# Side-chain changes in a minibinder against an ABM domain protein

The target was an ABM domain-containing protein, and the sequence used may represent a single domain of it. Its binding site combined a helical surface, neighbouring strands and the loop between them.

Target sequence: MAVVRTHRYTVETGRLAQMLEQRSALIQGLRAANPAFTAATLVRLEDGSYLDIWRWDSAAAMQTAAQAARDVPLVGATLGLTTDHEALDGEVLDER

Starting minibinder, 93 residues: SLREAAAAAIFAVRAYAGMMHVAALDEPADKAKLRRAVRRAADAVEALPGSSEESERFVKMMRGPSMQKLLRFVMSEEDVERIMRRVDEIARR

On the target, the helical part of the site ran from A66 to L81 and offered mostly small or nonpolar residues, along with the charged R70. The loop at T82 to H85 and the nearby R5, H7, E12 and E86 were more polar.

All structures and binding outcomes below were predicted by computation, and none came from an experiment. Each mutant was made from the best design so far, called the template, and compared with it. Changes were always in the binder and were carried forward only where stated.

## 1. Mutant A15→L, M19→S

In binder helix 1, A15 rested against target G76, and M19 against target A69, V75 and L79. According to the structural model, A15→L with M19→S greatly decreased binding. No reliable complex emerged. Leucine may have crowded the target helix, or serine may have left a nonpolar patch uncovered, but the effects could not be separated.

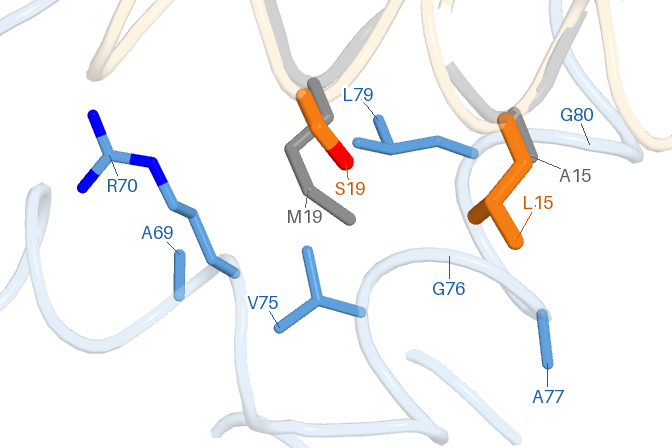
A15→L and M19→S overlaid on the template's pose, with old side chains gray, new ones orange, and target residues, including A69, V75, G76 and L79, blue. These views use one predicted model apiece and draw its polar contacts as dashes; some don't hold up in repeat predictions, and the text doesn't count them.

## 2. Mutant F11→L

The ring of F11, in helix 1, lay across target A77, G80 and L81. With F11→L in the binder, the complex was predicted to be far less stable. Leucine's contacts could not be established. Hydrophobicity alone seemed insufficient, perhaps because a branched side chain covers an alanine and glycine surface less well than a flat ring.

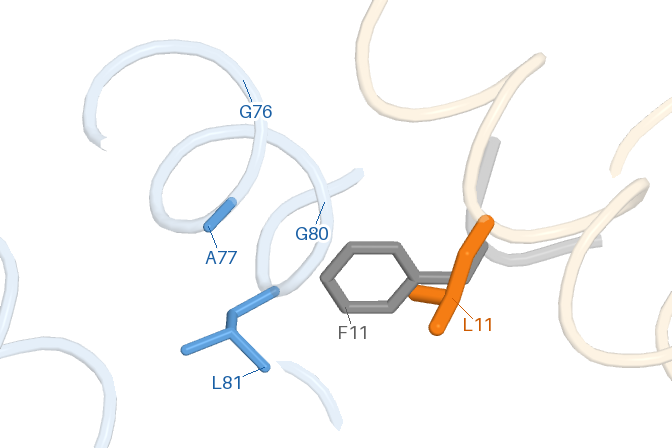
F11→L beside target G76, A77, G80 and L81.

## 3. Mutant G18→I

G18, in helix 1, only grazed target L79 and H85. The change was G18→I, and its predicted effect was a much looser hold. The binder could not be placed with certainty. Glycine lets a helix approach its partner closely, and isoleucine probably needed more room than was available.

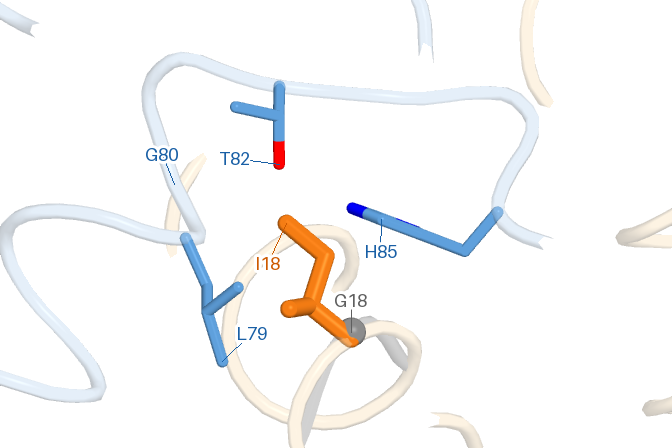
G18→I overlaid on the template's pose, near target L79, G80, T82 and H85.

## 4. Mutant V22→E

V22, in helix 1, nestled against target H7 and L79 while its backbone hydrogen-bonded to target R5. Under V22→E, predicted binding was far worse. The model gave no dependable arrangement. A likely cause was the cost of stripping water from a carboxylate in a space suited to a compact nonpolar group.

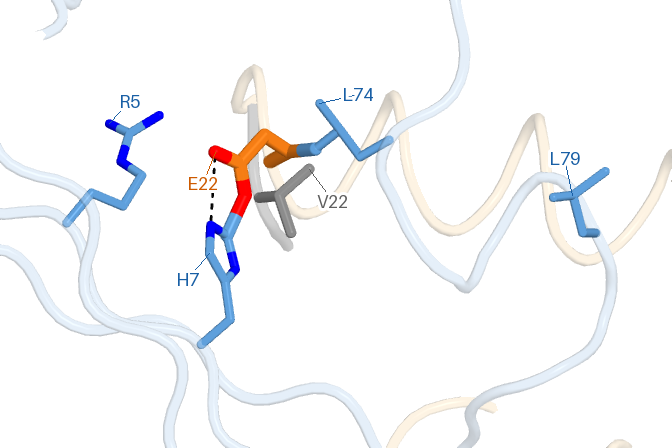
V22→E among target R5, H7, L74 and L79.

## 5. Mutant A15→N, V22→Y

A15 met target G76, and V22 met target R5, H7 and L79. According to the model, A15→N with V22→Y sharply decreased binding. The new contacts remained undefined. Both replacements added bulk and polarity, so either could have pushed helix 1 away.

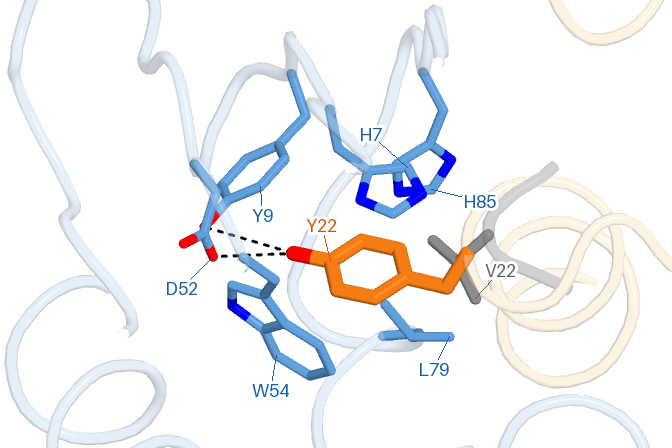
V22→Y with target H7, Y9, W54, L79 and H85.

## 6. Mutant M19→W

M19 covered the patch formed by target A69, V75 and L79. Once the binder acquired M19→W, the complex was expected to be less stable. The loss was smaller than the preceding ones, although the binding geometry was again uncertain. Tryptophan kept much of the nonpolar character, but its rigid rings probably fitted less readily than flexible methionine.

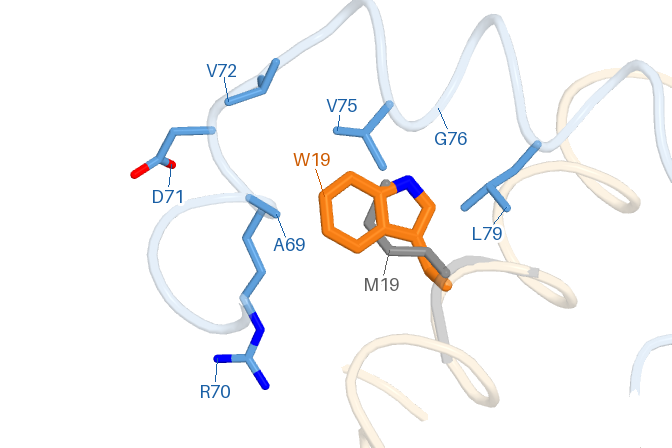
M19→W near target A69, R70, V75 and L79.

## 7. Mutant S66→T

Binder S66, in helix 4, touched target D84 and hydrogen-bonded to the backbone of target H85. The change S66→T loosened the predicted hold severely. No trustworthy structure resulted. Since threonine retains a hydroxyl, the likely difficulty was its extra methyl group, which branches close to the backbone.

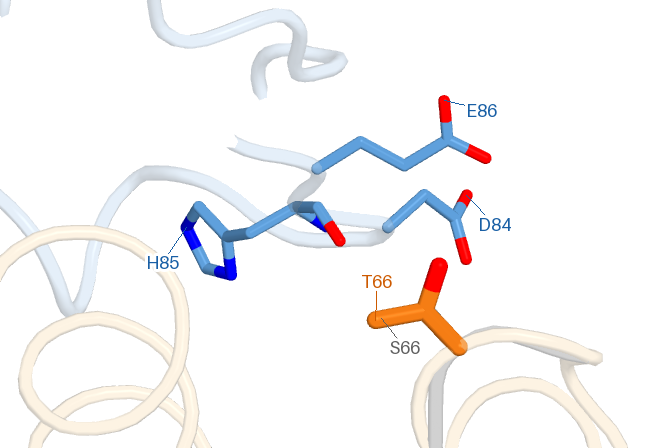
S66→T overlaid on the template's pose, beside target D84, H85 and E86.

## 8. Mutant S66→K

The same serine, bordering target D84 and H85, became lysine. Under S66→K, predicted binding was essentially unaffected, and the template kept serine.

K66 lay against target D84 and E86, hydrogen-bonding to the backbone of the former and forming a salt bridge with the latter. Binder M19 also gained contact with target R70. However, the bond to target H85 was lost, and the lysine approached the like-charged target R8. Gains and costs plausibly cancelled.

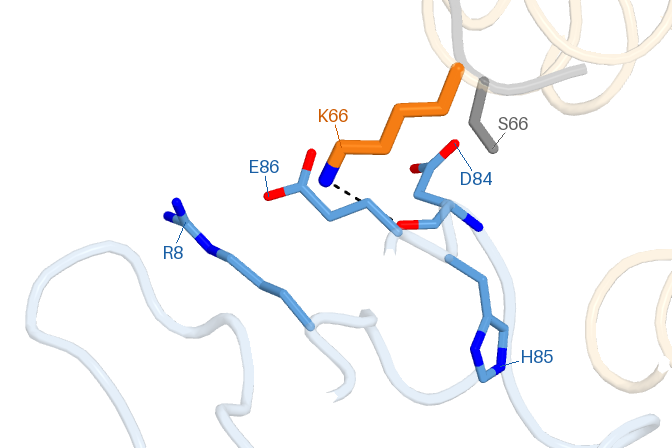
S66→K with target R8, D84, H85 and E86.

## 9. Mutant F11→V, S66→A

F11 covered target A77, G80 and L81, while S66 engaged target D84 and H85. According to the model, F11→V with S66→A greatly decreased binding. The partners had no well-defined orientation. Losing the ring, the hydroxyl or both could have been responsible.

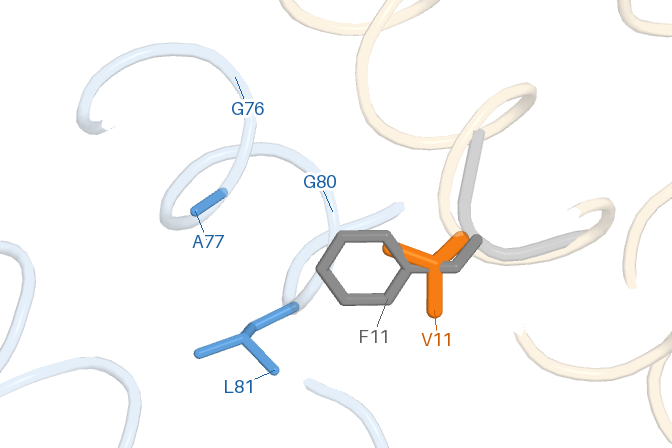
F11→V facing target G76, A77, G80 and L81.

## 10. Mutant A15→L, G18→Q

A15 sat against target G76, and G18, a helical turn away, skimmed target L79 and H85. With A15→L and G18→Q, the complex was predicted to be far less stable. Neither new side chain could be located reliably. Enlarging small residues on this face probably prevented a close approach.

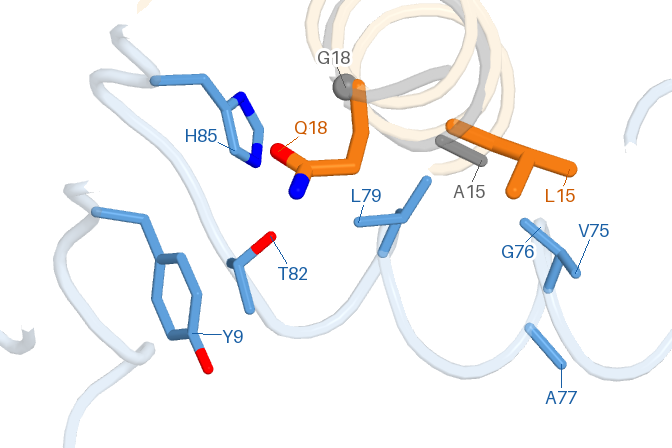
A15→L and G18→Q overlaid on the template's pose, near target V75, G76, L79 and H85.

## 11. Mutant H21→A, A23→P

Near the end of helix 1, H21 contacted target H85 and E86 and hydrogen-bonded to the H85 backbone, while A23 touched target A66. The changes H21→A and A23→P made the computed hold much looser. No credible complex was obtained. Alanine cannot reproduce histidine's side-chain hydrogen bonding, and proline may have distorted the helix, but neither was tested alone.

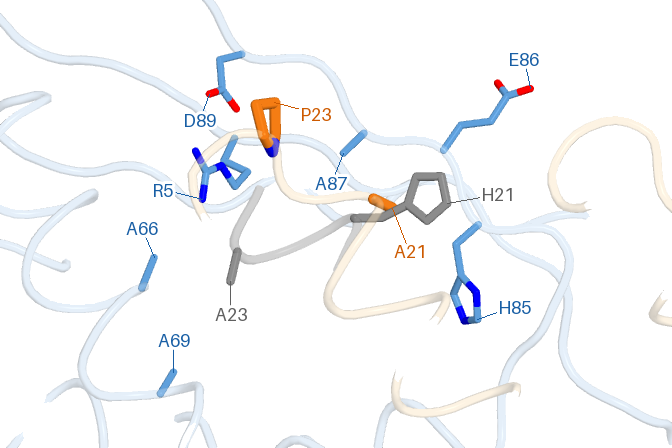
H21→A and A23→P with target R5, A66, H85 and E86.

## 12. Mutant F11→H, R57→K

F11 lay on target A77, G80 and L81, and R57, in helix 3, brushed target E12. Under F11→H and R57→K, predicted binding was about the same, and the template stood.

H11 still covered target A77 and G80 and hydrogen-bonded to the A77 backbone, while K57 formed a salt bridge with target E12. Binder M19 gained contact with target R70, but binder R14 lost its hydrogen bond to target G80. Histidine's flat ring may have substituted for phenylalanine's, although compensation by K57 could not be excluded.

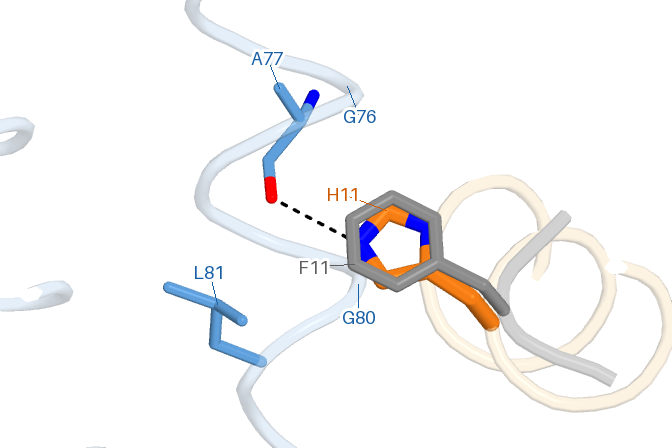
F11→H beside target G76, A77, G80 and L81.

## 13. Mutant M61→L

M61, in helix 3, made only glancing contact with target T83. According to the structural model, M61→L increased binding, and this mutant became the template. L61 touched that threonine just as lightly, so the contacts did not explain the gain.

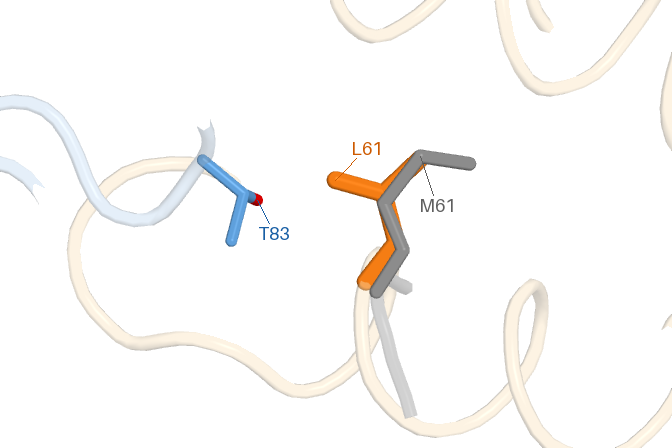
M61→L near target T83.

## 14. Mutant D30→T, R57→D

D30, in helix 2, formed a salt bridge with target R70, and R57 lay at the fringe of target E12. Once the binder acquired D30→T and R57→D, the complex was expected to be much less stable. Its geometry was unresolved. One change removed an attractive charge and the other may have introduced repulsion, so either could have contributed.

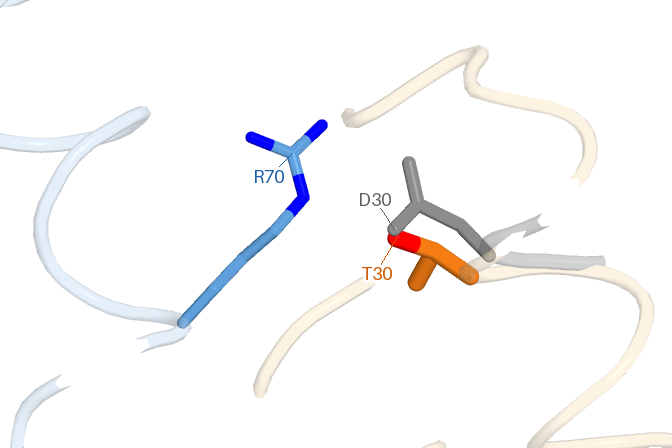
D30→T overlaid on the template's pose, beside target R70.

## 15. Mutant Y16→E, R57→K

Y16, in helix 1, had no persistent target contact, and R57 just reached target E12. The changes Y16→E and R57→K tightened the predicted hold, and both joined L61 in the template.

E16 likewise lacked a steady partner, and K57 met target E12 only marginally, leaving the gain unexplained by contacts. R57→K had also appeared in mutant 12, but never alone, so neither change could take the credit.

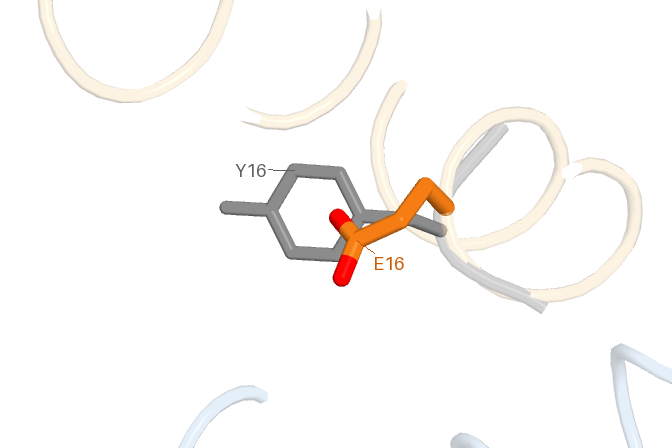
Y16→E, with no target residue near enough to be drawn.

## 16. Mutant R14→H, S66→A

R14, in helix 1, formed a salt bridge with target E12 and a hydrogen bond to the backbone of target G80. S66 met target D84 and H85. Under R14→H and S66→A, predicted binding was far worse. No dependable interface emerged. Shorter, mostly neutral histidine probably could not maintain the salt bridge, but the missing serine hydroxyl may also have mattered.

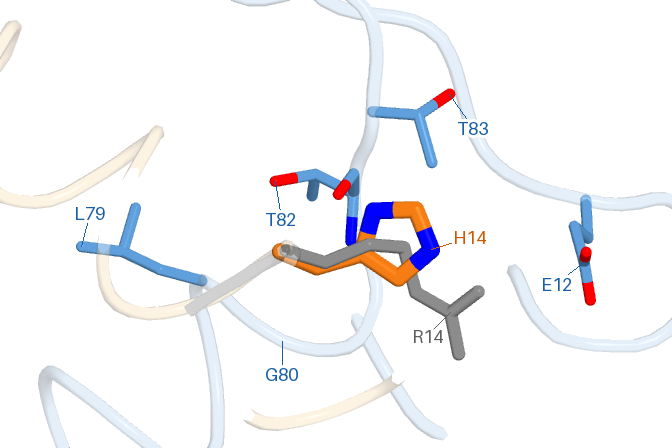
R14→H with target E12, L79, G80, T82 and T83.

## 17. Mutant G18→A

G18 lay in faint contact with target L79 and H85. According to the model, G18→A decreased binding, and the template kept glycine. A18 pressed against both target residues, showing that added contact need not help. Even a methyl group probably crowded this spot, consistent with the larger penalty for isoleucine.

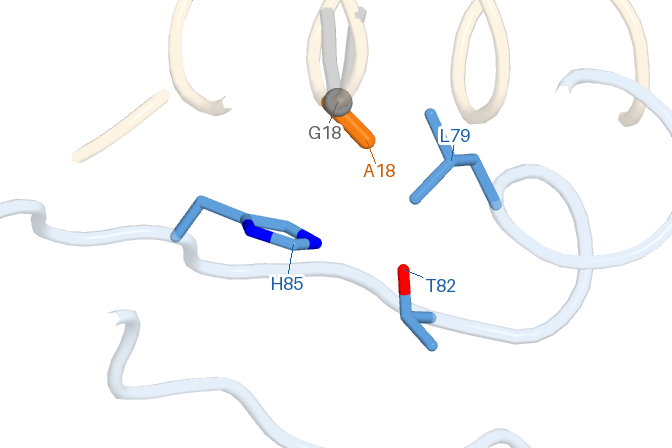
G18→A beside target L79, T82 and H85.

## 18. Mutant F11→E, G18→L

F11 spanned target A77, G80 and L81, while G18 grazed target L79 and H85. With F11→E and G18→L, the complex was predicted to be far less stable. The binder's position was indeterminate. Charge against a nonpolar surface and bulk in a narrow gap were both plausible causes.

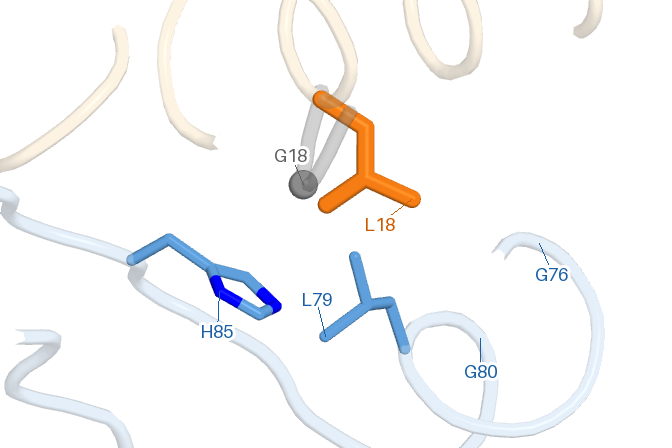
G18→L near target G76, L79, G80 and H85.

## 19. Mutant A24→K

A24, in the loop after helix 1, scarcely reached target R5. The change A24→K gave a tighter predicted hold and entered the template. K24 rested against target R5. Both are positively charged, so any direct benefit probably came from contact along lysine's long hydrocarbon segment.

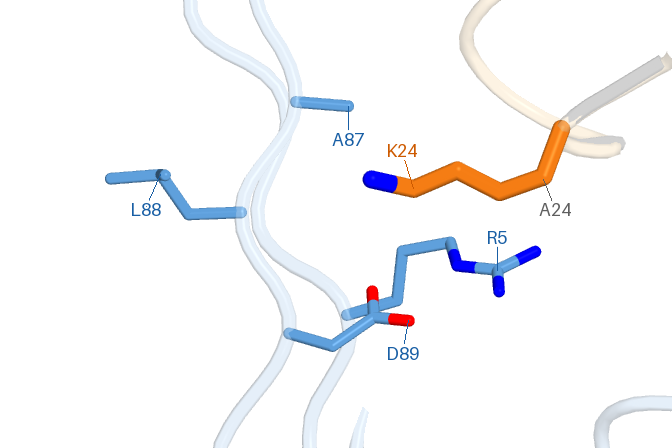
A24→K with target R5, A87, L88 and D89.

## The resulting design

Mutant 19 was the best overall. It carried Y16→E, A24→K, R57→K and M61→L, and its predicted binding was far better than that of the starting design.

Final sequence: SLREAAAAAIFAVRAEAGMMHVAKLDEPADKAKLRRAVRRAADAVEALPGSSEESEKFVKLMRGPSMQKLLRFVMSEEDVERIMRRVDEIARR

Its interface was modelled with confidence. Target R70 now formed a salt bridge with binder E16 as well as D30, and touched binder M19 and the like-charged K33. The E16 bridge had not been evident when that change was introduced.

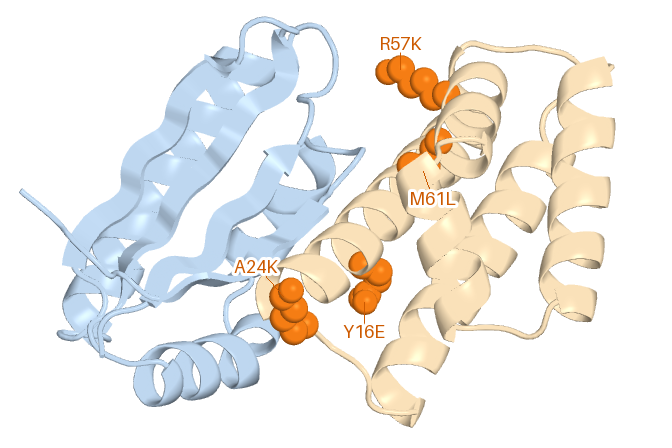
The whole final complex, with the target pale blue, the binder pale orange, and side chains that differ from the start as orange spheres.

## What the target wants from a binder

The predictions favored an interface carried by a closely fitting helix 1. This meant a flat ring at binder position 11, glycine at 18, a flexible nonpolar side chain at 19 and a compact one at 22. Alanine at 15 also appeared suitable, although it was replaced only in double mutants.

Around this core, the favored designs paired binder R14 with target E12 and binder D30 with target R70, while binder H21 and S66 hydrogen-bonded to the target H85 backbone. Of these positions, only 66 was changed alone, and it tolerated lysine but not threonine. The gains came at the binder's periphery, from L61, K24 and the combination of E16 with K57.

The predictions argued most directly against any enlargement at 18, a branched aliphatic residue at 11, a bulky ring at 19, negative charge at 22 and branching near the backbone at 66.